The target is an M24 family metallopeptidase from Dorea, and the sequence used here may be just one domain of it.

Target sequence: MGGEKYGLNISMTRMVYFVPVPEEIKGRMQKTQKIFAAMQNLMKDGMSYQAYFRKVQELYAKEGCPEEWKMHHQGGPTGYGCREFTVTPETKGVIKKNQAYAWNPTIAGTKCEETTFLTDKGVGIFTRTKAWPCTVIETEYGSCSVADILYIKNE

The starting design is a minibinder of 66 residues: MTLRFRVDPGEVEVRFRVFTPDEKYPGMPYALEVSFYARDLERVRRFIDDIERAMFRFAEELRRLR

Modelled complex:
């Protein structure tokens, strides 16, 4: 046993369309991307999961989707320093530096998910890719480069 | 659907999960969810480029199967 650490469950999600992305879907994805970007910038060492989750609920409400957080879990720590678990409004404990997280906000089927970790310099996206389309999302809490929907022309 | 690869020199089983549009959310994009378990962060970080290439290949194959 001595010295064993929990493994890390790596999770990421990428969205694909084979027709031009409808404006309604672009709108939903932009909201999901804003929530994701804010979630990364809100993470602080020592912040309780309950306080963090309340902020997440506020983010959904600000986007006009105050009930959407109930339709899917929002993610949580994903191993390494602890076993994987999902954060809920009742989850005790705090966000920690050098712990991996997979937050996965979702609105009506659109989803943003990366495995990230909080460092002294801020949040690092462990699953960041190089060629997948990305857009910079700015929020009142900071900005974040977020994966976007890949359109593959079907002709 | 789950696809598995082996990566030299170790073995990392990568699972792609495809979620198609359902009745609740017609017209939704396809979601490619990738998950895997690892203990060696440095090896995994170098593997992310390989995972990205696999995602592009899988998306192209999904396009062809439609």

The site consists of an exposed strand, roughly Leu8 to Tyr17 of the target, and neighbouring segments that include Phe126 to Trp132 and Leu150 to Asn154. The binder's third strand pairs with the exposed strand through backbone hydrogen bonds, and its helix lies alongside. All structures and outcomes described here come from model predictions, and none has been measured in an experiment.

## Mutant 1: Met55Tyr

Judged against the starting design, which is the current lead, the Met55Tyr mutant's predicted hold on the target is looser. Met55, in the binder's helix, rests against the target's Met12 and Arg14. With tyrosine there, the model cannot place the binder reliably. A rigid ring may not fit a space to which flexible methionine can adapt.

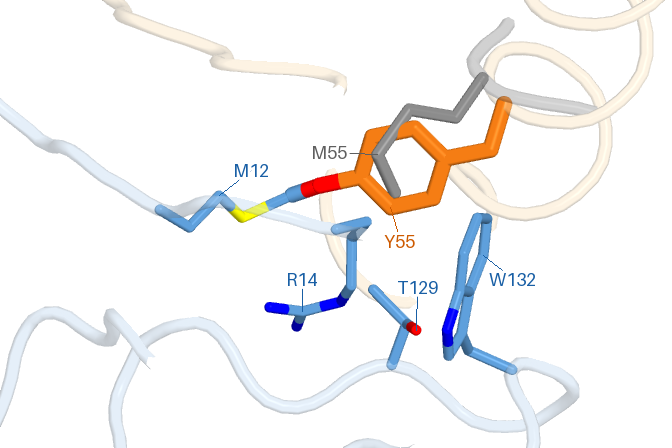
Met55Tyr near the target's Met12, Arg14, Thr129 and Trp132, with the old side chain gray, the new one orange and target residues blue. Dashes in these pictures mark polar contacts in a single prediction; the description keeps to bonds found in a majority of the models.

## Mutant 2: Tyr25Phe

With Tyr25Phe, predicted binding stays about level with the current lead. The binder's loop residue Tyr25 has no consistent contact here, whereas phenylalanine lies against the target's Glu24 and Arg28. Meanwhile, binder Leu41 loses touch with target Leu8. The new packing brings no net benefit, and tyrosine stays.

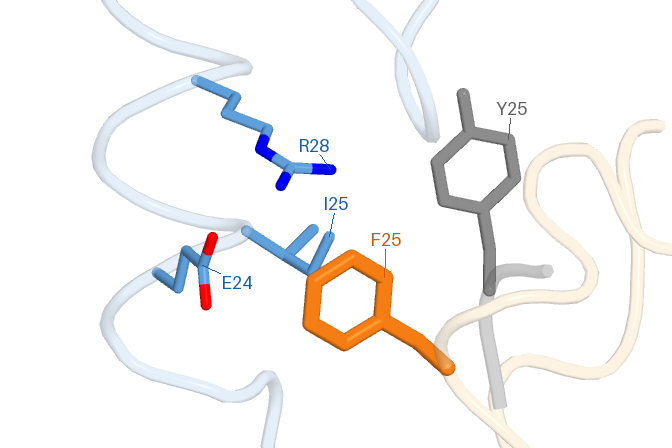
Tyr25Phe beside the target's Glu24, Ile25 and Arg28, with the old binder laid onto the new pose.

## Mutant 3: Arg45Met

There is reason to expect that Arg45Met weakens binding. Arg45 extends from the binder's helix onto the target's Phe126, and the mutant has no dependable docked structure. Methionine keeps a long chain but lacks the flat, charged guanidinium group, which may be what suits this aromatic ring and its surroundings.

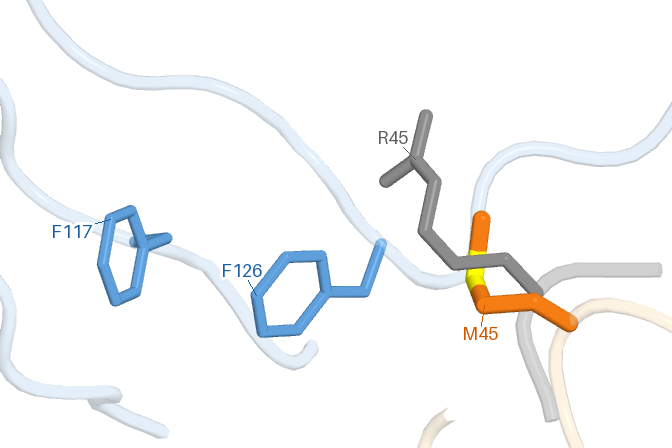
Arg45Met with the target's Phe117 and Phe126.

## Mutant 4: Arg63Val

Against the current lead, the Arg63Val mutant's modelled grip is looser. Near the end of the binder's helix, Arg63 touches the target's Phe18, Ile152 and Asn154. With valine, the placement of the binder becomes uncertain. A short, nonpolar side chain probably cannot reach across this partly polar patch, and valine is also a poor helix former.

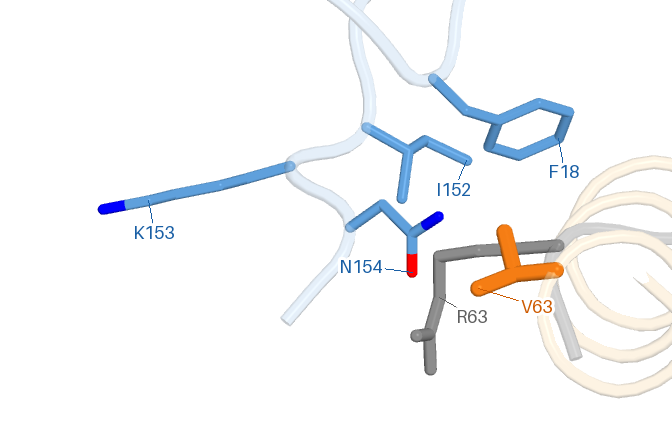
Arg63Val with the target's Phe18, Ile152, Lys153 and Asn154.

## Mutant 5: Arg39Ile + Ile51Leu + Glu52Met

For Arg39Ile + Ile51Leu + Glu52Met, predicted binding deteriorates. The binder's loop residue Arg39 only grazes target Glu4 and Gly7, and its helix residue Ile51 only grazes target Met12. Glu52, also in the helix, lies against target Thr129 to Ala131 and hydrogen bonds to the backbone of Lys130, Ala131 and Trp132. The mutant gives no trustworthy complex. Loss of the carboxylate is the likeliest cause, though the edits are not tested separately.

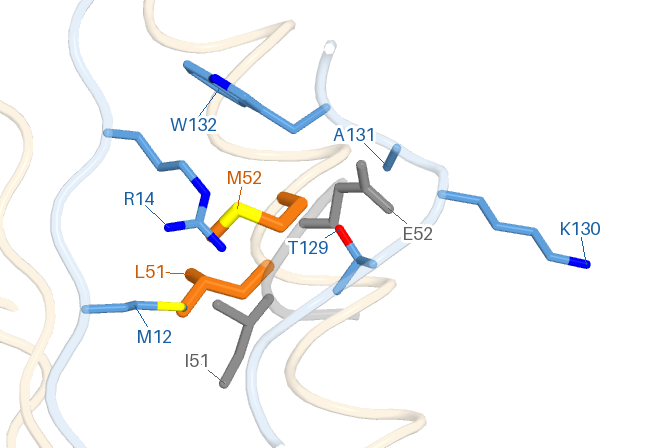
Glu52Met and Ile51Leu with the target's Met12, Arg14 and Thr129 to Trp132.

## Mutant 6: Arg39His

Arg39His is expected to make binding neither stronger nor weaker. Like arginine, histidine in this binder loop merely brushes the target, at Gly7. Elsewhere, binder Tyr37 gains contact with target Asn9, while binder Leu41 loses target Tyr80. Position 39 seems too peripheral to matter much, and the lead is unchanged.

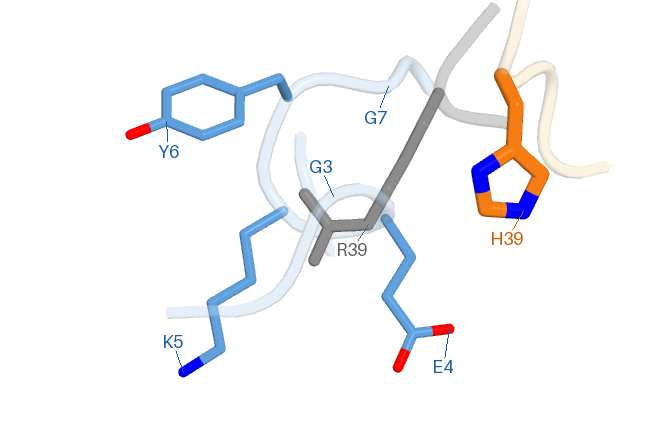
Arg39His beside the target's Gly3 to Gly7.

## Mutant 7: Leu32Ile

Judged against the current lead, the Leu32Ile mutant's predicted hold is firmer. Both residues, in the binder's pairing strand, form a backbone hydrogen bond with target Arg14 and touch Val16. The only gain is remote, between binder Ile48 and target Thr129, so the contacts explain little. Isoleucine may steady the strand, since it favors an extended backbone while remaining hydrophobic. The edit is carried forward.

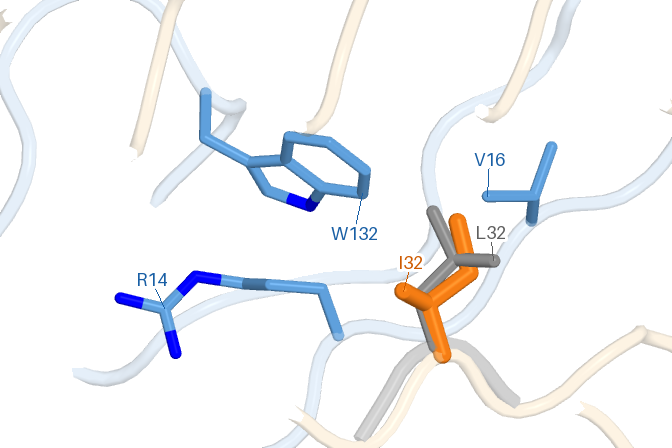
Leu32Ile with the target's Arg14, Val16 and Trp132.

## Mutant 8: Ala38Leu + Glu52Ile

With Ala38Leu + Glu52Ile, predicted binding falls far below the current lead. Leu38 preserves the binder strand's backbone bond to target Leu8. Ile52 touches the target's Met12, Thr129 and Ala131, but cannot make glutamate's hydrogen bonds to the loop backbone. Binder Asp49 also loses its salt bridge to target Lys130, and binder Leu41 leaves Phe126. Suspicion again falls on the missing carboxylate, although Leu38 may contribute.

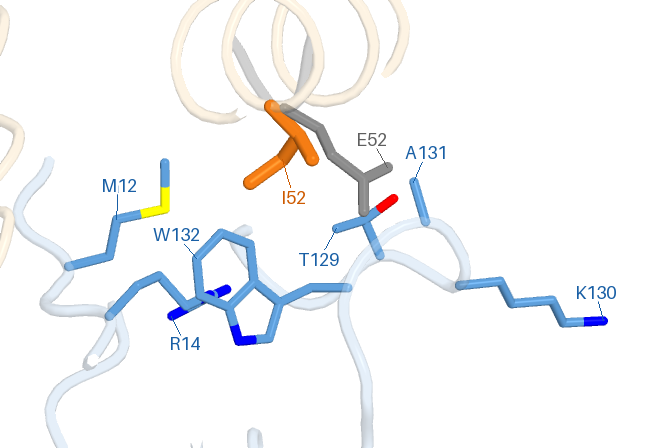
Glu52Ile with the target's Met12, Arg14 and Thr129 to Trp132.

## Mutant 9: Tyr37Arg + Ala59Val

There is reason to expect that Tyr37Arg + Ala59Val strengthens binding. On the binder's strand, Tyr37 lies against target Gly7 and Leu8, whereas arginine hydrogen bonds to Asn9 and the backbone of Tyr6. In the helix, Val59 keeps alanine's contact with target Val16 and also reaches Phe18. Binder Arg45 gains a bond to the backbone of target Phe126, while Glu52 packs less against Lys130. Either the new polar bonds or the fuller hydrophobic packing could be responsible, and both edits enter the lead.

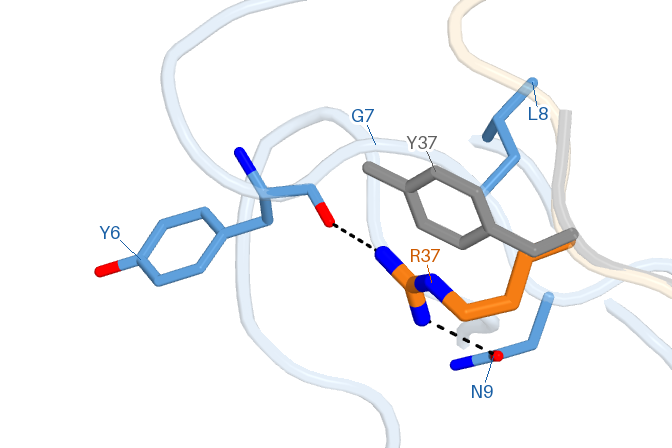
Tyr37Arg with the target's Tyr6, Gly7, Leu8 and Asn9.

## Mutant 10: Ile32Thr + Ser35Ala + Phe56Val

Beside the current lead, the Ile32Thr + Ser35Ala + Phe56Val mutant's computed hold is far looser. In the binder's strand, Ile32 pairs with target Arg14, and Ser35 skims Ile10 and Ser11. In its helix, Phe56 covers the target's Ala131, Trp132 and Leu150. No reliable arrangement emerges for the mutant. Valine would leave much of that hydrophobic patch uncovered, and threonine makes the strand more polar, but their effects cannot be separated.

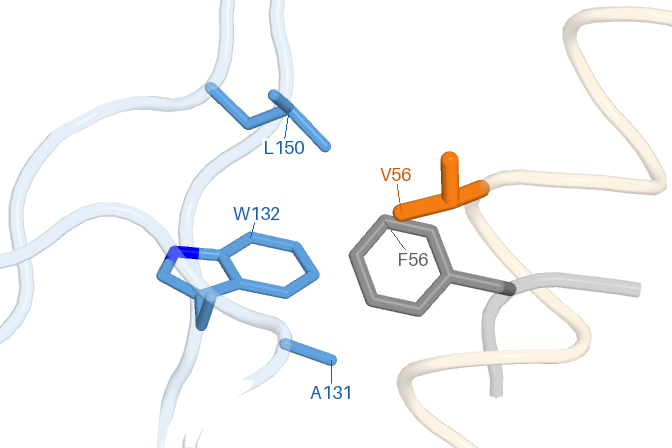
Phe56Val with the target's Ala131, Trp132 and Leu150.

## Mutant 11: Arg37Asn

For Arg37Asn, predicted binding persists essentially unchanged. Asparagine keeps the hydrogen bond to target Asn9 but gives up the packing there and the bond to Tyr6. Binder Arg45 also loses its bond to the backbone of target Phe126. Arginine's reach and charge thus appear dispensable at position 37, though it remains in the lead.

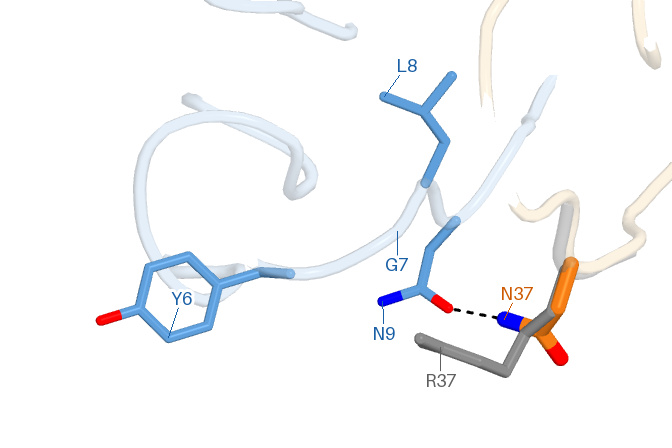
Arg37Asn with the target's Tyr6, Gly7, Leu8 and Asn9.

## Mutant 12: Arg39Glu

Arg39Glu is expected to leave binding about as it is. Arginine brushes target Gly7, and glutamate only skirts Lys5 and Gly7. Binder Tyr25 picks up target Pro22, while binder Arg45 loses its hydrogen bond to Phe126. Indifference to a charge reversal suggests that this loop position faces mostly solvent. The edit is not kept.

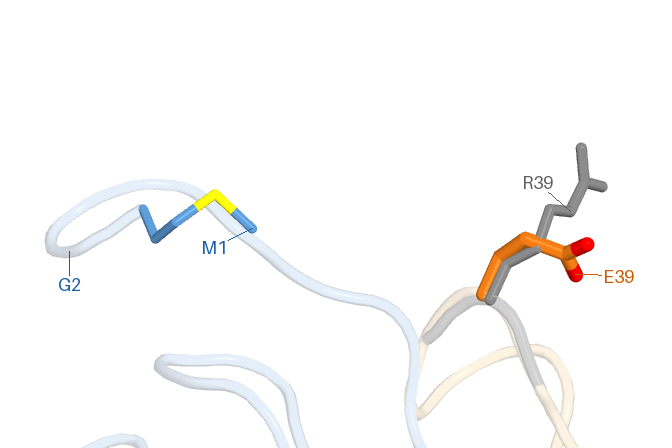
Arg39Glu with the target's Met1 and Gly2.

## Mutant 13: Ala31Ile

Judged against the current lead, the Ala31Ile mutant's predicted grip is firmer. Ala31, in the binder's strand, scarcely reaches the target's Thr13 to Met15, whereas isoleucine settles against Met15. Binder Asp49 gains a bond to the backbone of target Lys130, and binder Glu33 is no longer close to the like-charged target Glu113. A larger, strand-favoring hydrophobic residue plausibly suits the exposed methionine. The edit joins the lead.

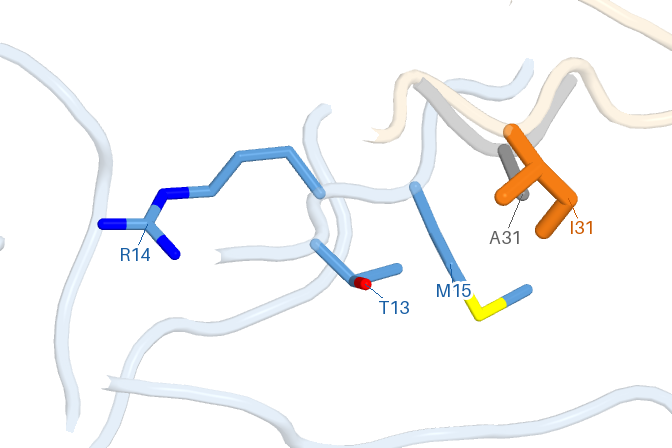
Ala31Ile with the target's Thr13, Arg14 and Met15.

## Mutant 14: Tyr25Arg + Tyr30Phe

With Tyr25Arg + Tyr30Phe, predicted binding deteriorates. In the current lead, binder Tyr25 lies against the target's Ile25 and Arg28 and hydrogen bonds to the latter. Arginine makes no lasting contact, perhaps because Arg28 repels it. On the binder's strand, Phe30 keeps tyrosine's backbone bond to target Val16 and its packing on Phe18. Binder Val59 gains target Trp132, while Asp49 loses its bond to the Lys130 backbone. The contacts point toward Arg25 without proving it responsible.

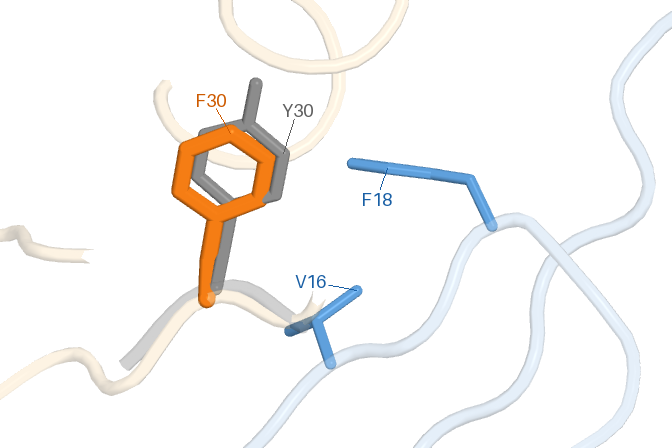
Tyr30Phe with the target's Val16 and Phe18.

## Mutant 15: Met28Asp + Pro29Gly + Tyr30Phe

There is reason to expect that Met28Asp + Pro29Gly + Tyr30Phe strengthens binding. The binder's loop residue Met28 hardly meets target Tyr17, but Asp28 lies against Tyr17 and Val19 and forms a backbone hydrogen bond with Phe18, extending the strand pairing. Gly29 gives up proline's packing on Tyr17, while Phe30 adds packing on Val16.

Binder Pro21 now meets target Met15 and Tyr17, and binder Ile31 reaches Gly109. The bond from binder Asp49 to the Lys130 backbone is lost, as is Val59's contact with Val16. Replacing rigid proline with glycine may let the backbone adopt the longer pairing, but credit belongs to the set, and all three edits are carried forward.

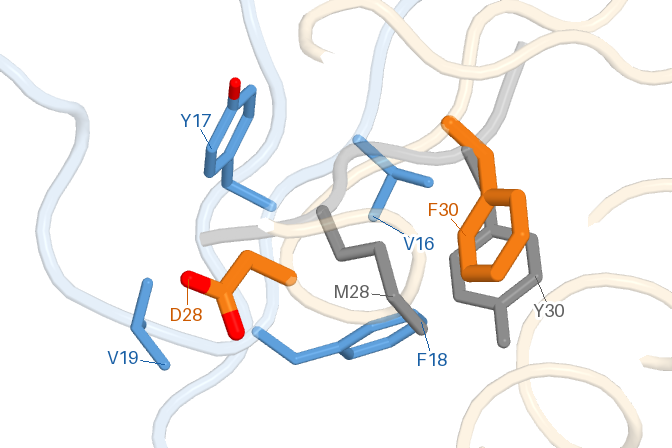
Tyr30Phe and Met28Asp with the target's Val16, Tyr17, Phe18 and Val19.

## Mutant 16: Thr2Ile + Glu33Asp + Arg37Val

Against the current lead, the Thr2Ile + Glu33Asp + Arg37Val mutant's modelled hold is neither firmer nor looser. Position 2, in the binder's first strand, has no consistent target contact with either residue. Asp33 keeps the salt bridge to target Lys111 and adds a hydrogen bond to Thr13, but sits near the like-charged Glu113. Val37 gives up arginine's bonds to Tyr6 and Asn9. These changes may offset one another or simply matter little, and none is kept.

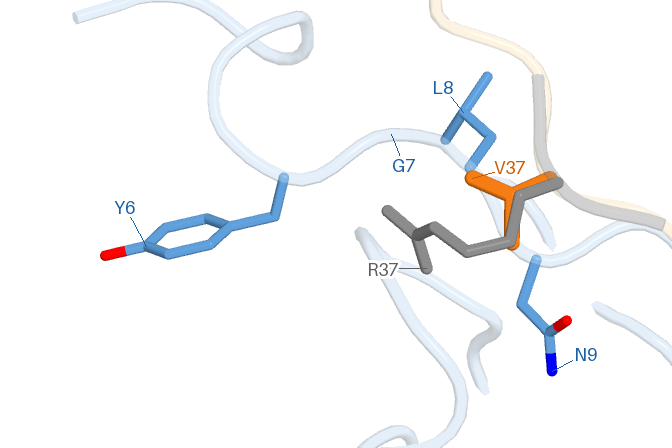
Arg37Val with the target's Tyr6, Gly7, Leu8 and Asn9.

## Mutant 17: Arg63Glu

For Arg63Glu, predicted binding remains about the same, so the lead stands. Glutamate loses arginine's hydrogen bond to the backbone of target Lys153, but still touches Phe18 and bonds to Asn154, which it also lies against. Set beside the earlier valine mutant, this suggests that length and a polar tip matter more here than the sign of the charge.

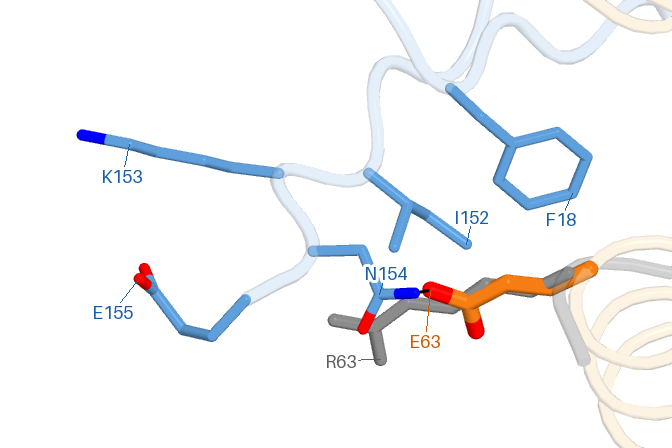
Arg63Glu with the target's Phe18 and Ile152 to Glu155.

## What the target asks of a binder

The best design is mutant 15, which is predicted to bind far better than the start. It carries Met28Asp + Pro29Gly + Tyr30Phe + Ala31Ile + Leu32Ile + Tyr37Arg + Ala59Val.

Final sequence: MTLRFRVDPGEVEVRFRVFTPDEKYPGDGFIIEVSFRARDLERVRRFIDDIERAMFRFVEELRRLR

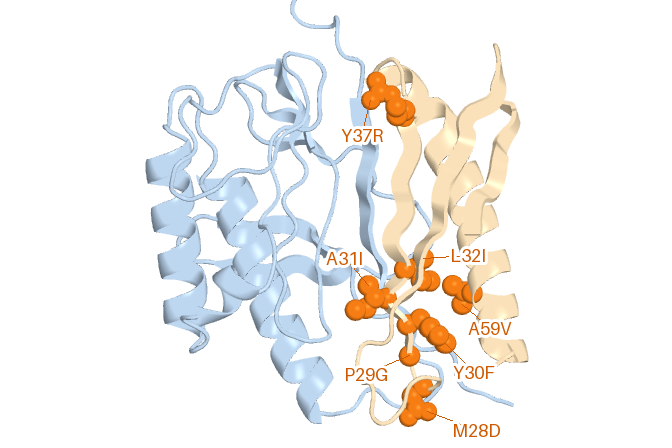
The whole final complex, with the target pale blue, the binder pale orange and side chains that differ from the start as orange spheres.

The predictions favor a long backbone pairing, in which binder positions 28, 30, 32, 34, 36 and 38 meet the target from Phe18 back to Leu8. They favor isoleucine at 31 and 32, and the best design uses Gly29 in place of proline. Its Phe30, Val34 and Phe36 supply hydrophobic packing, and an acidic residue at 33 pairs with target Lys111.

On the binder's helix, the predictions favor arginine at 45 against target Phe126, flexible methionine at 55, and a long polar residue at 63. Less directly, they support Glu52 for bonding to the backbone of target Lys130 to Trp132, Phe56 for covering the hydrophobic patch beside it, and Val59 against Phe18. Binder positions 37 and 39 appear tolerant.

The edits to avoid, on the same computed evidence, are tyrosine at 55, methionine at 45 and valine at 63. Hydrophobic replacements for Glu52, a smaller residue at 56 and arginine at 25 are also suspect, although each appears only alongside other edits.